The binder covered a largely helical face of a carrier domain-containing protein from Ereboglobus. Hydrophobic side chains lie beside acidic ones on this surface, which runs on into a loop bearing an exposed arginine.

Target sequence: MSPQQPDTNPSEKLSRYEPEVREAYARYCETGDVDAVQIVIIAMVREHLPKPSDAPITDEQKLVEDLGYDSLAVAEVVFAIEDTFGLRIETSEIMQISTVGSLKEFIAKKLGPKNE

Starting antibody Fv: VH: EVQLQESGPSLVKPSQTLSLTCSVTGDSIFLHEWSWIRKFPGNKLEYMGYIAVDGGPKYHPSLKSRISITRDTSKNQHYLQLSSVTTEDTATYYCANATMRYWGEGTLVTVSA VL: DIVLTQSPATLSVTPGDSVSLSCRASQSVLFFLHWYQQKSHESPRLLIKYTALKASGIPSRFSGSGSGTDFTLSINSVETEDFGMYFCQQDFEGTATFGGGTKLEIK

The two are predicted to dock like this:
Amino acid sequence: MSPQQPDTNPSEKLSRYEPEVREAYARYCETGDVDAVQIVIIAMVREHLPKPSDAPITDEQKLVEDLGYDSLAVAEVVFAIEDTFGLRIETSEIMQISTVGSLKEFIAKKLGPKNE
Amino acid sequence: EVQLQESGPSLVKPSQTLSLTCSVTGDSIFLHEWSWIRKFPGNKLEYMGYIAVDGGPKYHPSLKSRISITRDTSKNQHYLQLSSVTTEDTATYYCANATMRYWGEGTLVTVSA
Amino acid sequence: DIVLTQSPATLSVTPGDSVSLSCRASQSVLFFLHWYQQKSHESPRLLIKYTALKASGIPSRFSGSGSGTDFTLSINSVETEDFGMYFCQQDFEGTATFGGGTKLEIK
Repeated sequence: MSPQQPDTNPSEKLSRYEPEVREAYARYCETGDVDAVQIVIIAMVREHLPKPSDAPITDEQKLVEDLGYDSLAVAEVVFAIEDTFGLRIETSEIMQISTVGSLKEFIAKKLGPKNE
Repeated sequence: EVQLQESGPSLVKPSQTLSLTCSVTGDSIFLHEWSWIRKFPGNKLEYMGYIAVDGGPKYHPSLKSRISITRDTSKNQHYLQLSSVTTEDTATYYCANATMRYWGEGTLVTVSA
Repeated sequence: DIVLTQSPATLSVTPGDSVSLSCRASQSVLFFLHWYQQKSHESPRLLIKYTALKASGIPSRFSGSGSGTDFTLSINSVETEDFGMYFCQQDFEGTATFGGGTKLEIK
């Protein structure tokens, strides 16, 4: 394992996730494919459900009202996202995110290349 | 494992520009956000700012007129410039990732005539 | 600016003791309160994010609690490697700010 080399170990951060999720993260790290990030975000939202569930997660679902997120669950998923993608999510931004779709859109916008 | 290392001069004269480099290994800086923090004598820590994924910086308001955080993704480095320094800018300067989980070793910069 | 006041300034203990370190904010920061450790001649190390979430690799003896303005870092059964400085930090509103630190030292 070569954790010291850039881009040679992108999937290790998500070792507990399904292979599809790890592959999507690796694709993002290798190519900047922001659409692959959507797969990772959904997996992270599922992982941090206060009441575990295999039910489909849709963009229209509200994190708090529909998925049962409380302050701790929000903090957990935000921390996981910040750590995985190496970015800072401002408090004002966290407070504006209400649905799974708005979370996905927000992260994609944060990570999208403005110069591409 | 992500590793960060600060480099630059340890002594800077008042009114000059302090310039520091953060070299990152174990991850690419292109798709991530990176921060600068300083620790004054007396253990006072100050968050200085960060550079976002899109290359746009965000700065502490008190430093906004004097600070520049930039990057060079081809060298896997990001940079701090602080202009018009005074003796009150003497501190240990750290670079860190956006979540401040990974920190550099820190470099002491003394501002003195 | 939100001021974070840490107490006590110094805490002298024997290895094996359990301790609590306090951080009080001048106004509510909700759960946006984080803890760092800095040992002599080392860089700061993230311990706890968002009040209670241990960073990867942090021993189970560390835990965080609190909300709003009053936060606590607890260390169950202090070990010799735990001595050093502990800082709280908030990023709820305005510029992120740090507390003045608590020095944990051997009695």

All structures and binding effects described here were computed, not measured. Numbering is sequential along each chain, and residues without a VH or VL label belong to the target. Each mutant was compared with the template, the best design up to that point.

The first mutant was VH Asp54Trp + VL Phe31Trp + VL Phe32Tyr. VH Asp54 had no steady contact, while in CDR-L1, VL Phe31 lay on Ser71 and Ala75, and VL Phe32 on Thr91 and Ile94. The combination was predicted to be neutral for binding. The pose shifted, with VH Trp54 against Lys109 and Lys110, VL Trp31 on Val74 and Ala75, and VL Tyr32 keeping the old partners. Lost CDR-H1 packing may have offset any gain.

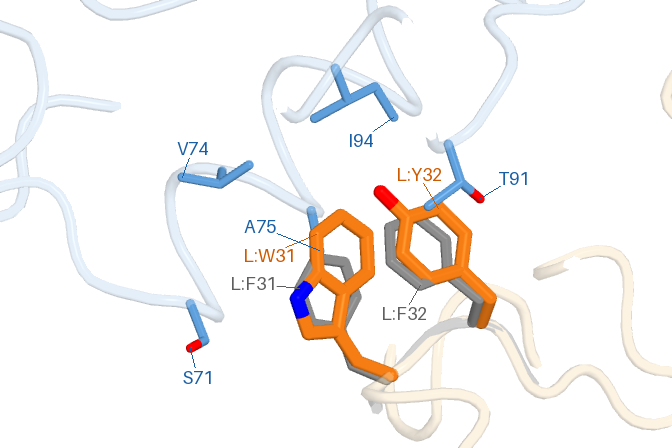
VL Phe31Trp + VL Phe32Tyr near Ser71, Val74, Ala75, Thr91 and Ile94, with old side chains gray, new ones orange and target residues blue. These views use one predicted model apiece and draw its polar contacts as dashes; only those that persist from model to model count as bonds in the text.

VL Tyr50Ala removed a CDR-L2 ring that rested on Ala75, Val78 and Phe79 and hydrogen-bonded to Glu82. The target was expected to be bound about as well as by the template. Alanine retained only Phe79, but the Fv moved and made other contacts, including a VH Asp54 salt bridge to Lys110, which perhaps compensated.

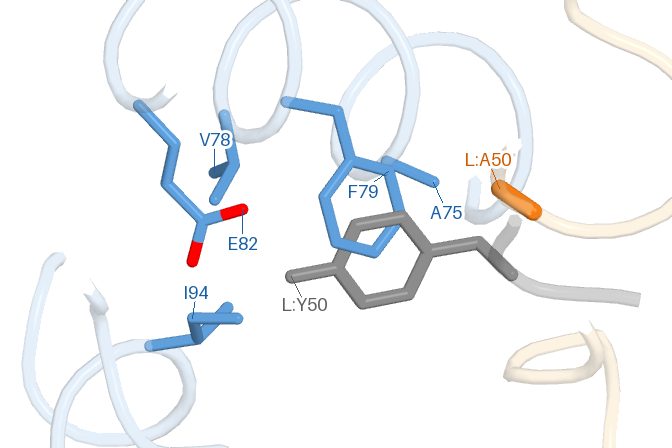
VL Tyr50Ala beside Ala75, Val78, Phe79 and Glu82.

Next came VH Leu31Arg + VH Thr99Ser. The CDR-H1 leucine packed against Tyr28 and Cys29, with a backbone hydrogen bond to Tyr28, and the CDR-H3 threonine touched Glu82. This mutant performed better in the predictions and became the template. VH Arg31 only grazed Tyr28, Leu111 and their neighbours, and VH Ser99 brushed Leu87. Such light contacts did not explain the gain, and neither mutation was tested alone.

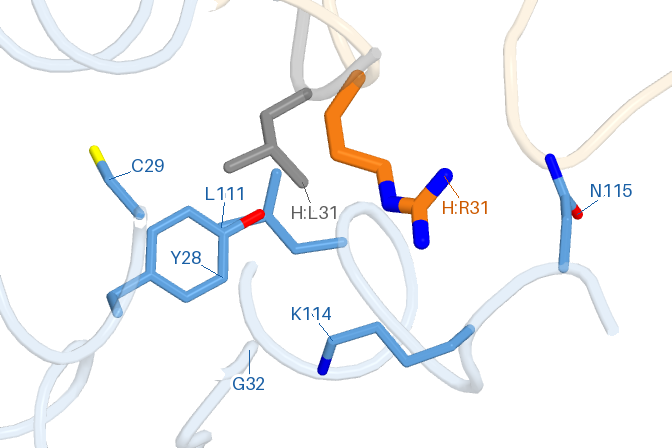
VH Leu31Arg among Tyr28, Cys29, Leu111, Lys114 and Asn115.

VL Ala55His enlarged a CDR-L2 residue that scarcely reached Phe79. The mutant was expected to roughly equal the template. Histidine settled against Phe79 and Asp83, but VL Leu46 lost Phe79, suggesting that one contact had been traded for another.

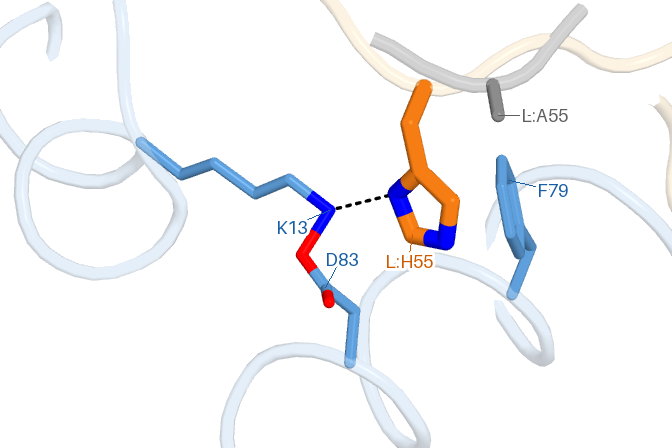
VL Ala55His near Lys13, Phe79 and Asp83.

VH His32Asn + VH Val53Tyr + VL Lys49Leu altered three sites. The histidine lay on Phe85 and Gly86 and hydrogen-bonded to their backbone, the CDR-H2 valine had no stable partner, and the framework lysine touched Phe79 and paired with Glu82. The set was predicted to be strongly detrimental, and no reliable pose emerged. Leucine cannot keep that salt bridge, but the blame could not be assigned to any one mutation.

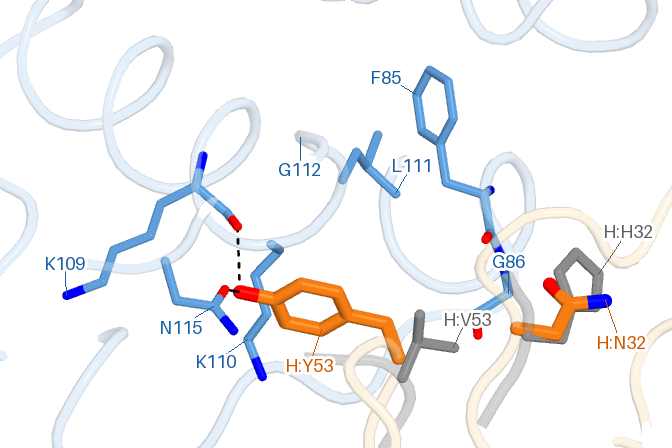
VH Val53Tyr + VH His32Asn with Phe85, Gly86, Lys110 and Leu111.

VL Phe32Ala took away the ring lying on Thr91 and Ile94. The target was predicted to be bound far better, and the mutation was carried forward. Alanine kept only Thr91, while VL Phe31 gained Thr91, VL Tyr50 packed against Glu82, and VH Arg31 hydrogen-bonded to the Cys29 backbone. Although VH His32 lost its backbone hydrogen bonds, removing the ring may have let the Fv seat more comfortably.

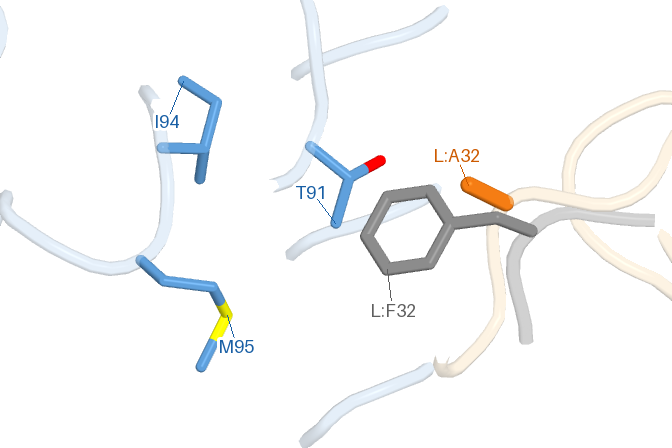
VL Phe32Ala facing Thr91, Ile94 and Met95.

VL Phe31Lys replaced a ring that now covered Val74, Ala75 and Thr91. The mutant performed worse in the model. Lysine made only glancing contact with Ser71, and VL Ala32 came off Thr91. A flexible, charged side chain was probably a poor cover for this mostly nonpolar patch.

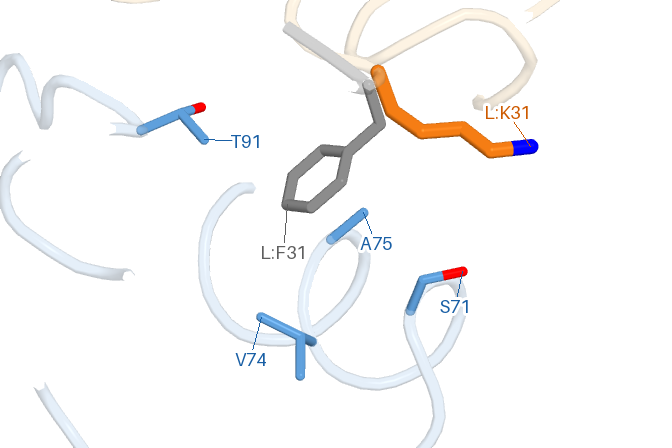
VL Phe31Lys near Ser71, Val74, Ala75 and Thr91.

VH His32Gln + VL Phe31Ile changed the same ring along with the histidine, which by then touched just Gly86. The pair was expected to fall short of the template. Glutamine kept Gly86, but isoleucine hardly reached Ser71 and Ala75, and hydrogen bonds from VH Arg31 to Cys29 and VL Asp91 to Thr91 disappeared. Either mutation could have been responsible.

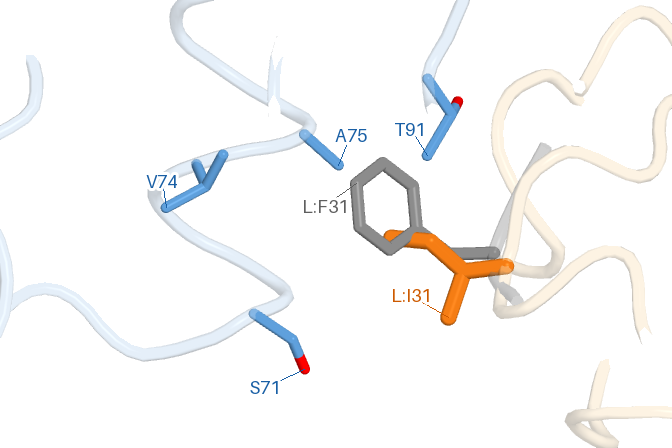
VL Phe31Ile near Ser71, Val74, Ala75 and Thr91.

VH His32Ser + VL Asp91Asn combined another change over Gly86 with one in CDR-L3. The aspartate formed a salt bridge with Arg88 and a backbone hydrogen bond with Thr91, but sat close to the like-charged Glu82. The predicted effect was neutral. Serine skimmed Phe85 and Gly86, while asparagine kept the Thr91 bond and added one to the Ile89 backbone. That bond and relief from repulsion may have balanced the lost salt bridge.

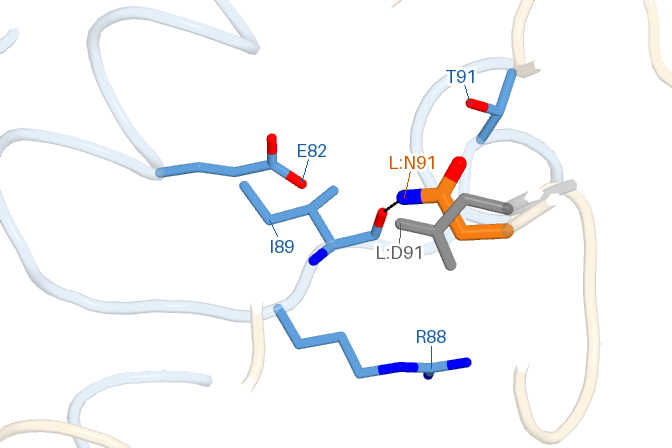
VL Asp91Asn among Glu82, Arg88, Ile89 and Thr91.

VL Glu93Arg + VL Thr95Tyr involved two CDR-L3 residues, the first just reaching Glu90 and Ser92, the second Arg88. The target was expected to be bound about as well as before. Both replacements stayed equally peripheral, which probably explains why even a charge reversal mattered little.

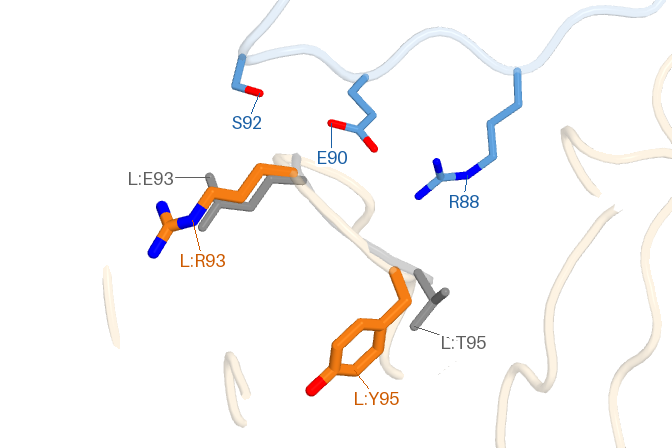
VL Glu93Arg + VL Thr95Tyr near Arg88, Glu90 and Ser92.

In VH His32Gln + VH Val53Leu + VL Ala32Tyr, the original residues touched Gly86, Leu111 and Thr91, respectively. This mutant performed far worse in the predictions. All three contacts survived, with leucine adding Leu87 and tyrosine adding Ile94, but the pose shifted and CDR-L1 lost other packing on Thr91 and Met95. A ring pressing on Ile94 again may have contributed, as may the glutamine, which this mutant shared with an earlier unfavorable one.

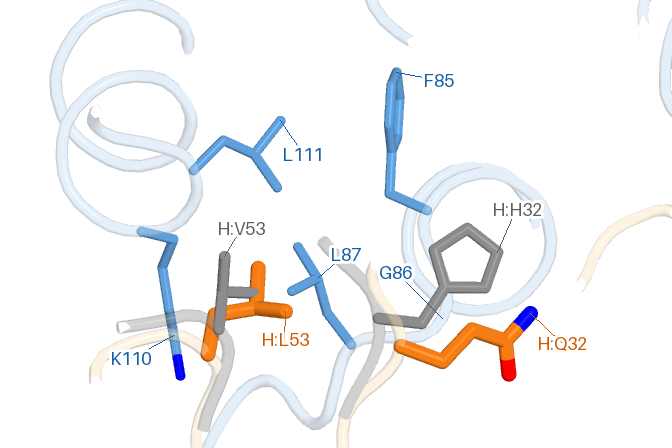
VH Val53Leu + VH His32Gln with Phe85, Gly86, Leu87 and Leu111.

VL Ala32Tyr + VL Asp91Thr + VL Ala96Asp changed the alanine on Thr91, the aspartate between Arg88 and Glu82, and a CDR-L3 alanine at the fringe of Arg88. The mutant was expected to surpass the template and replaced it. VL Asp96 took over the Arg88 salt bridge, while VL Thr91 kept a hydrogen bond to target Thr91 without placing a charge near Glu82. In the shifted pose, VL Tyr32 touched Thr91 without packing on Ile94, and VH Phe30 gained Tyr28, Cys29 and Gly32. Relocating the acid was a plausible source of the gain, though it was not isolated.

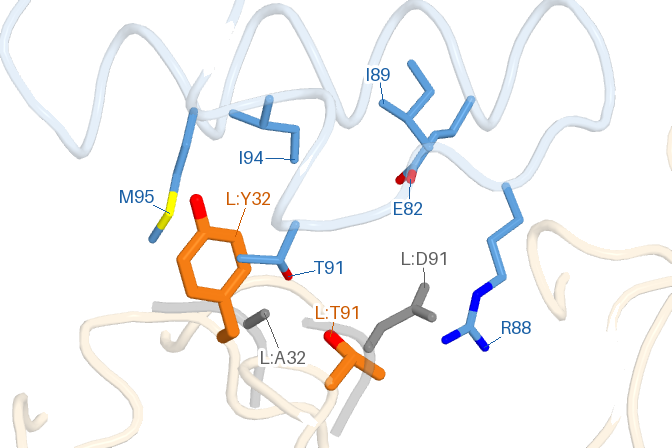
VL Asp91Thr + VL Ala32Tyr among Glu82, Arg88, Thr91 and Ile94.

VH Val53Leu + VL Phe31Ile revisited the valine on Leu111 and the ring, now on Ser71 and Ala75. The pair was predicted to be neutral. Leucine again added Leu87, and isoleucine again made little contact. New packing elsewhere, including VL Tyr32 on Met95, may have made up for the missing ring.

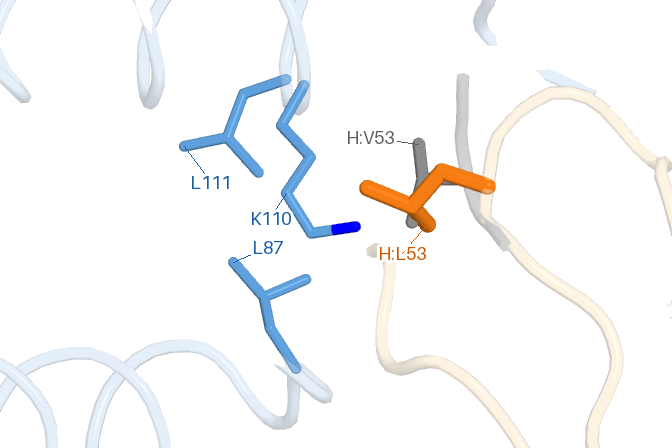
VH Val53Leu beside Leu87, Lys110 and Leu111.

VH Ser99Phe + VL Tyr32Ser + VL Tyr50Arg replaced the serine on Glu82 and Gly86, the tyrosine on Thr91, and the tyrosine spanning Ala75, Val78, Phe79 and Glu82. The target was predicted to be bound worse. Phenylalanine added Phe79 and Asp83, serine hydrogen-bonded to Thr91, and arginine paired with Glu82 and reached Ile89 and Ile94. These gains were perhaps outweighed by lost aromatic packing on the helix and broken links from VH Glu33 to Lys110 and VH Tyr50 to Glu90.

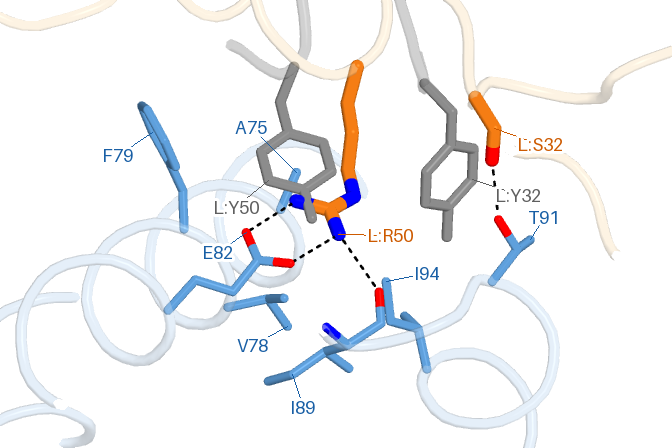
VL Tyr50Arg + VL Tyr32Ser near Val78, Phe79, Glu82, Ile89 and Thr91.

VH Phe30Trp enlarged the CDR-H1 ring on Tyr28, Cys29 and Gly32. The mutant performed on par with the template in the model. Tryptophan merely brushed Gly32, and VH Arg31 lost a hydrogen bond to the Leu111 backbone, so the contacts did not explain this tolerance.

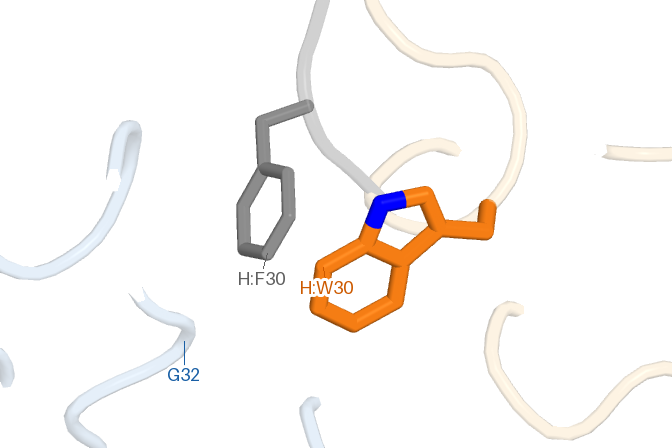
VH Phe30Trp near Gly32, with the old binder laid onto the new pose.

The best design overall carried VH Leu31Arg + VH Thr99Ser + VL Phe32Tyr + VL Asp91Thr + VL Ala96Asp. It was predicted to bind far better than the starting Fv, with a confidently modelled interface.

Final sequence: VH: EVQLQESGPSLVKPSQTLSLTCSVTGDSIFRHEWSWIRKFPGNKLEYMGYIAVDGGPKYHPSLKSRISITRDTSKNQHYLQLSSVTTEDTATYYCANASMRYWGEGTLVTVSA VL: DIVLTQSPATLSVTPGDSVSLSCRASQSVLFYLHWYQQKSHESPRLLIKYTALKASGIPSRFSGSGSGTDFTLSINSVETEDFGMYFCQQTFEGTDTFGGGTKLEIK

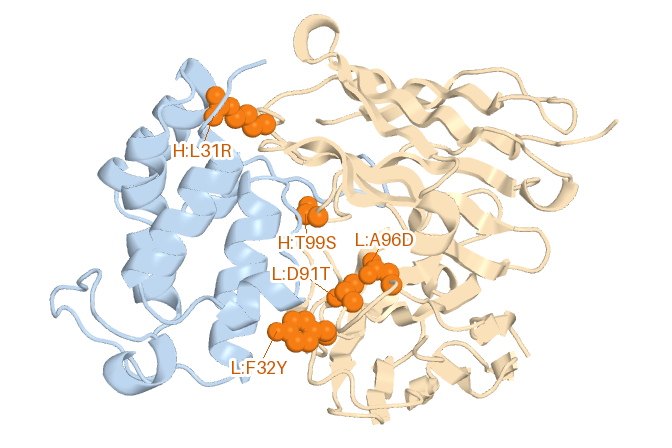
The final complex, with the target pale blue, the binder pale orange and side chains that differ from the start as orange spheres.

For this target, the predictions favored a binder that grips the Gly86 to Thr91 loop and covers the adjoining helix. VH Glu33 held the loop backbone and Lys110, and VH Tyr50 met Arg88 and Glu90, although neither was mutated. The preferred arrangement supplied Arg88 with an acid from VL position 96 and left a neutral residue at VL 91, near Glu82. Basic residues at VL 49 and VH 101 answered Glu82 and Asp83.

The nonpolar stretch from Val74 to Phe79 suited an aromatic at VL 31, where lysine is best avoided. VL Tyr50 and VL Leu53 also covered it, though the tyrosine was dispensable in an early pose. VL 32 was favored either small or as a tyrosine that stayed off Ile94 alongside the altered CDR-L3. At VH 32, histidine remained the safer choice, since amides appeared only in unfavorable combinations. Adding bulk at the edges, or simply making more contacts, brought no dependable gain in predicted binding.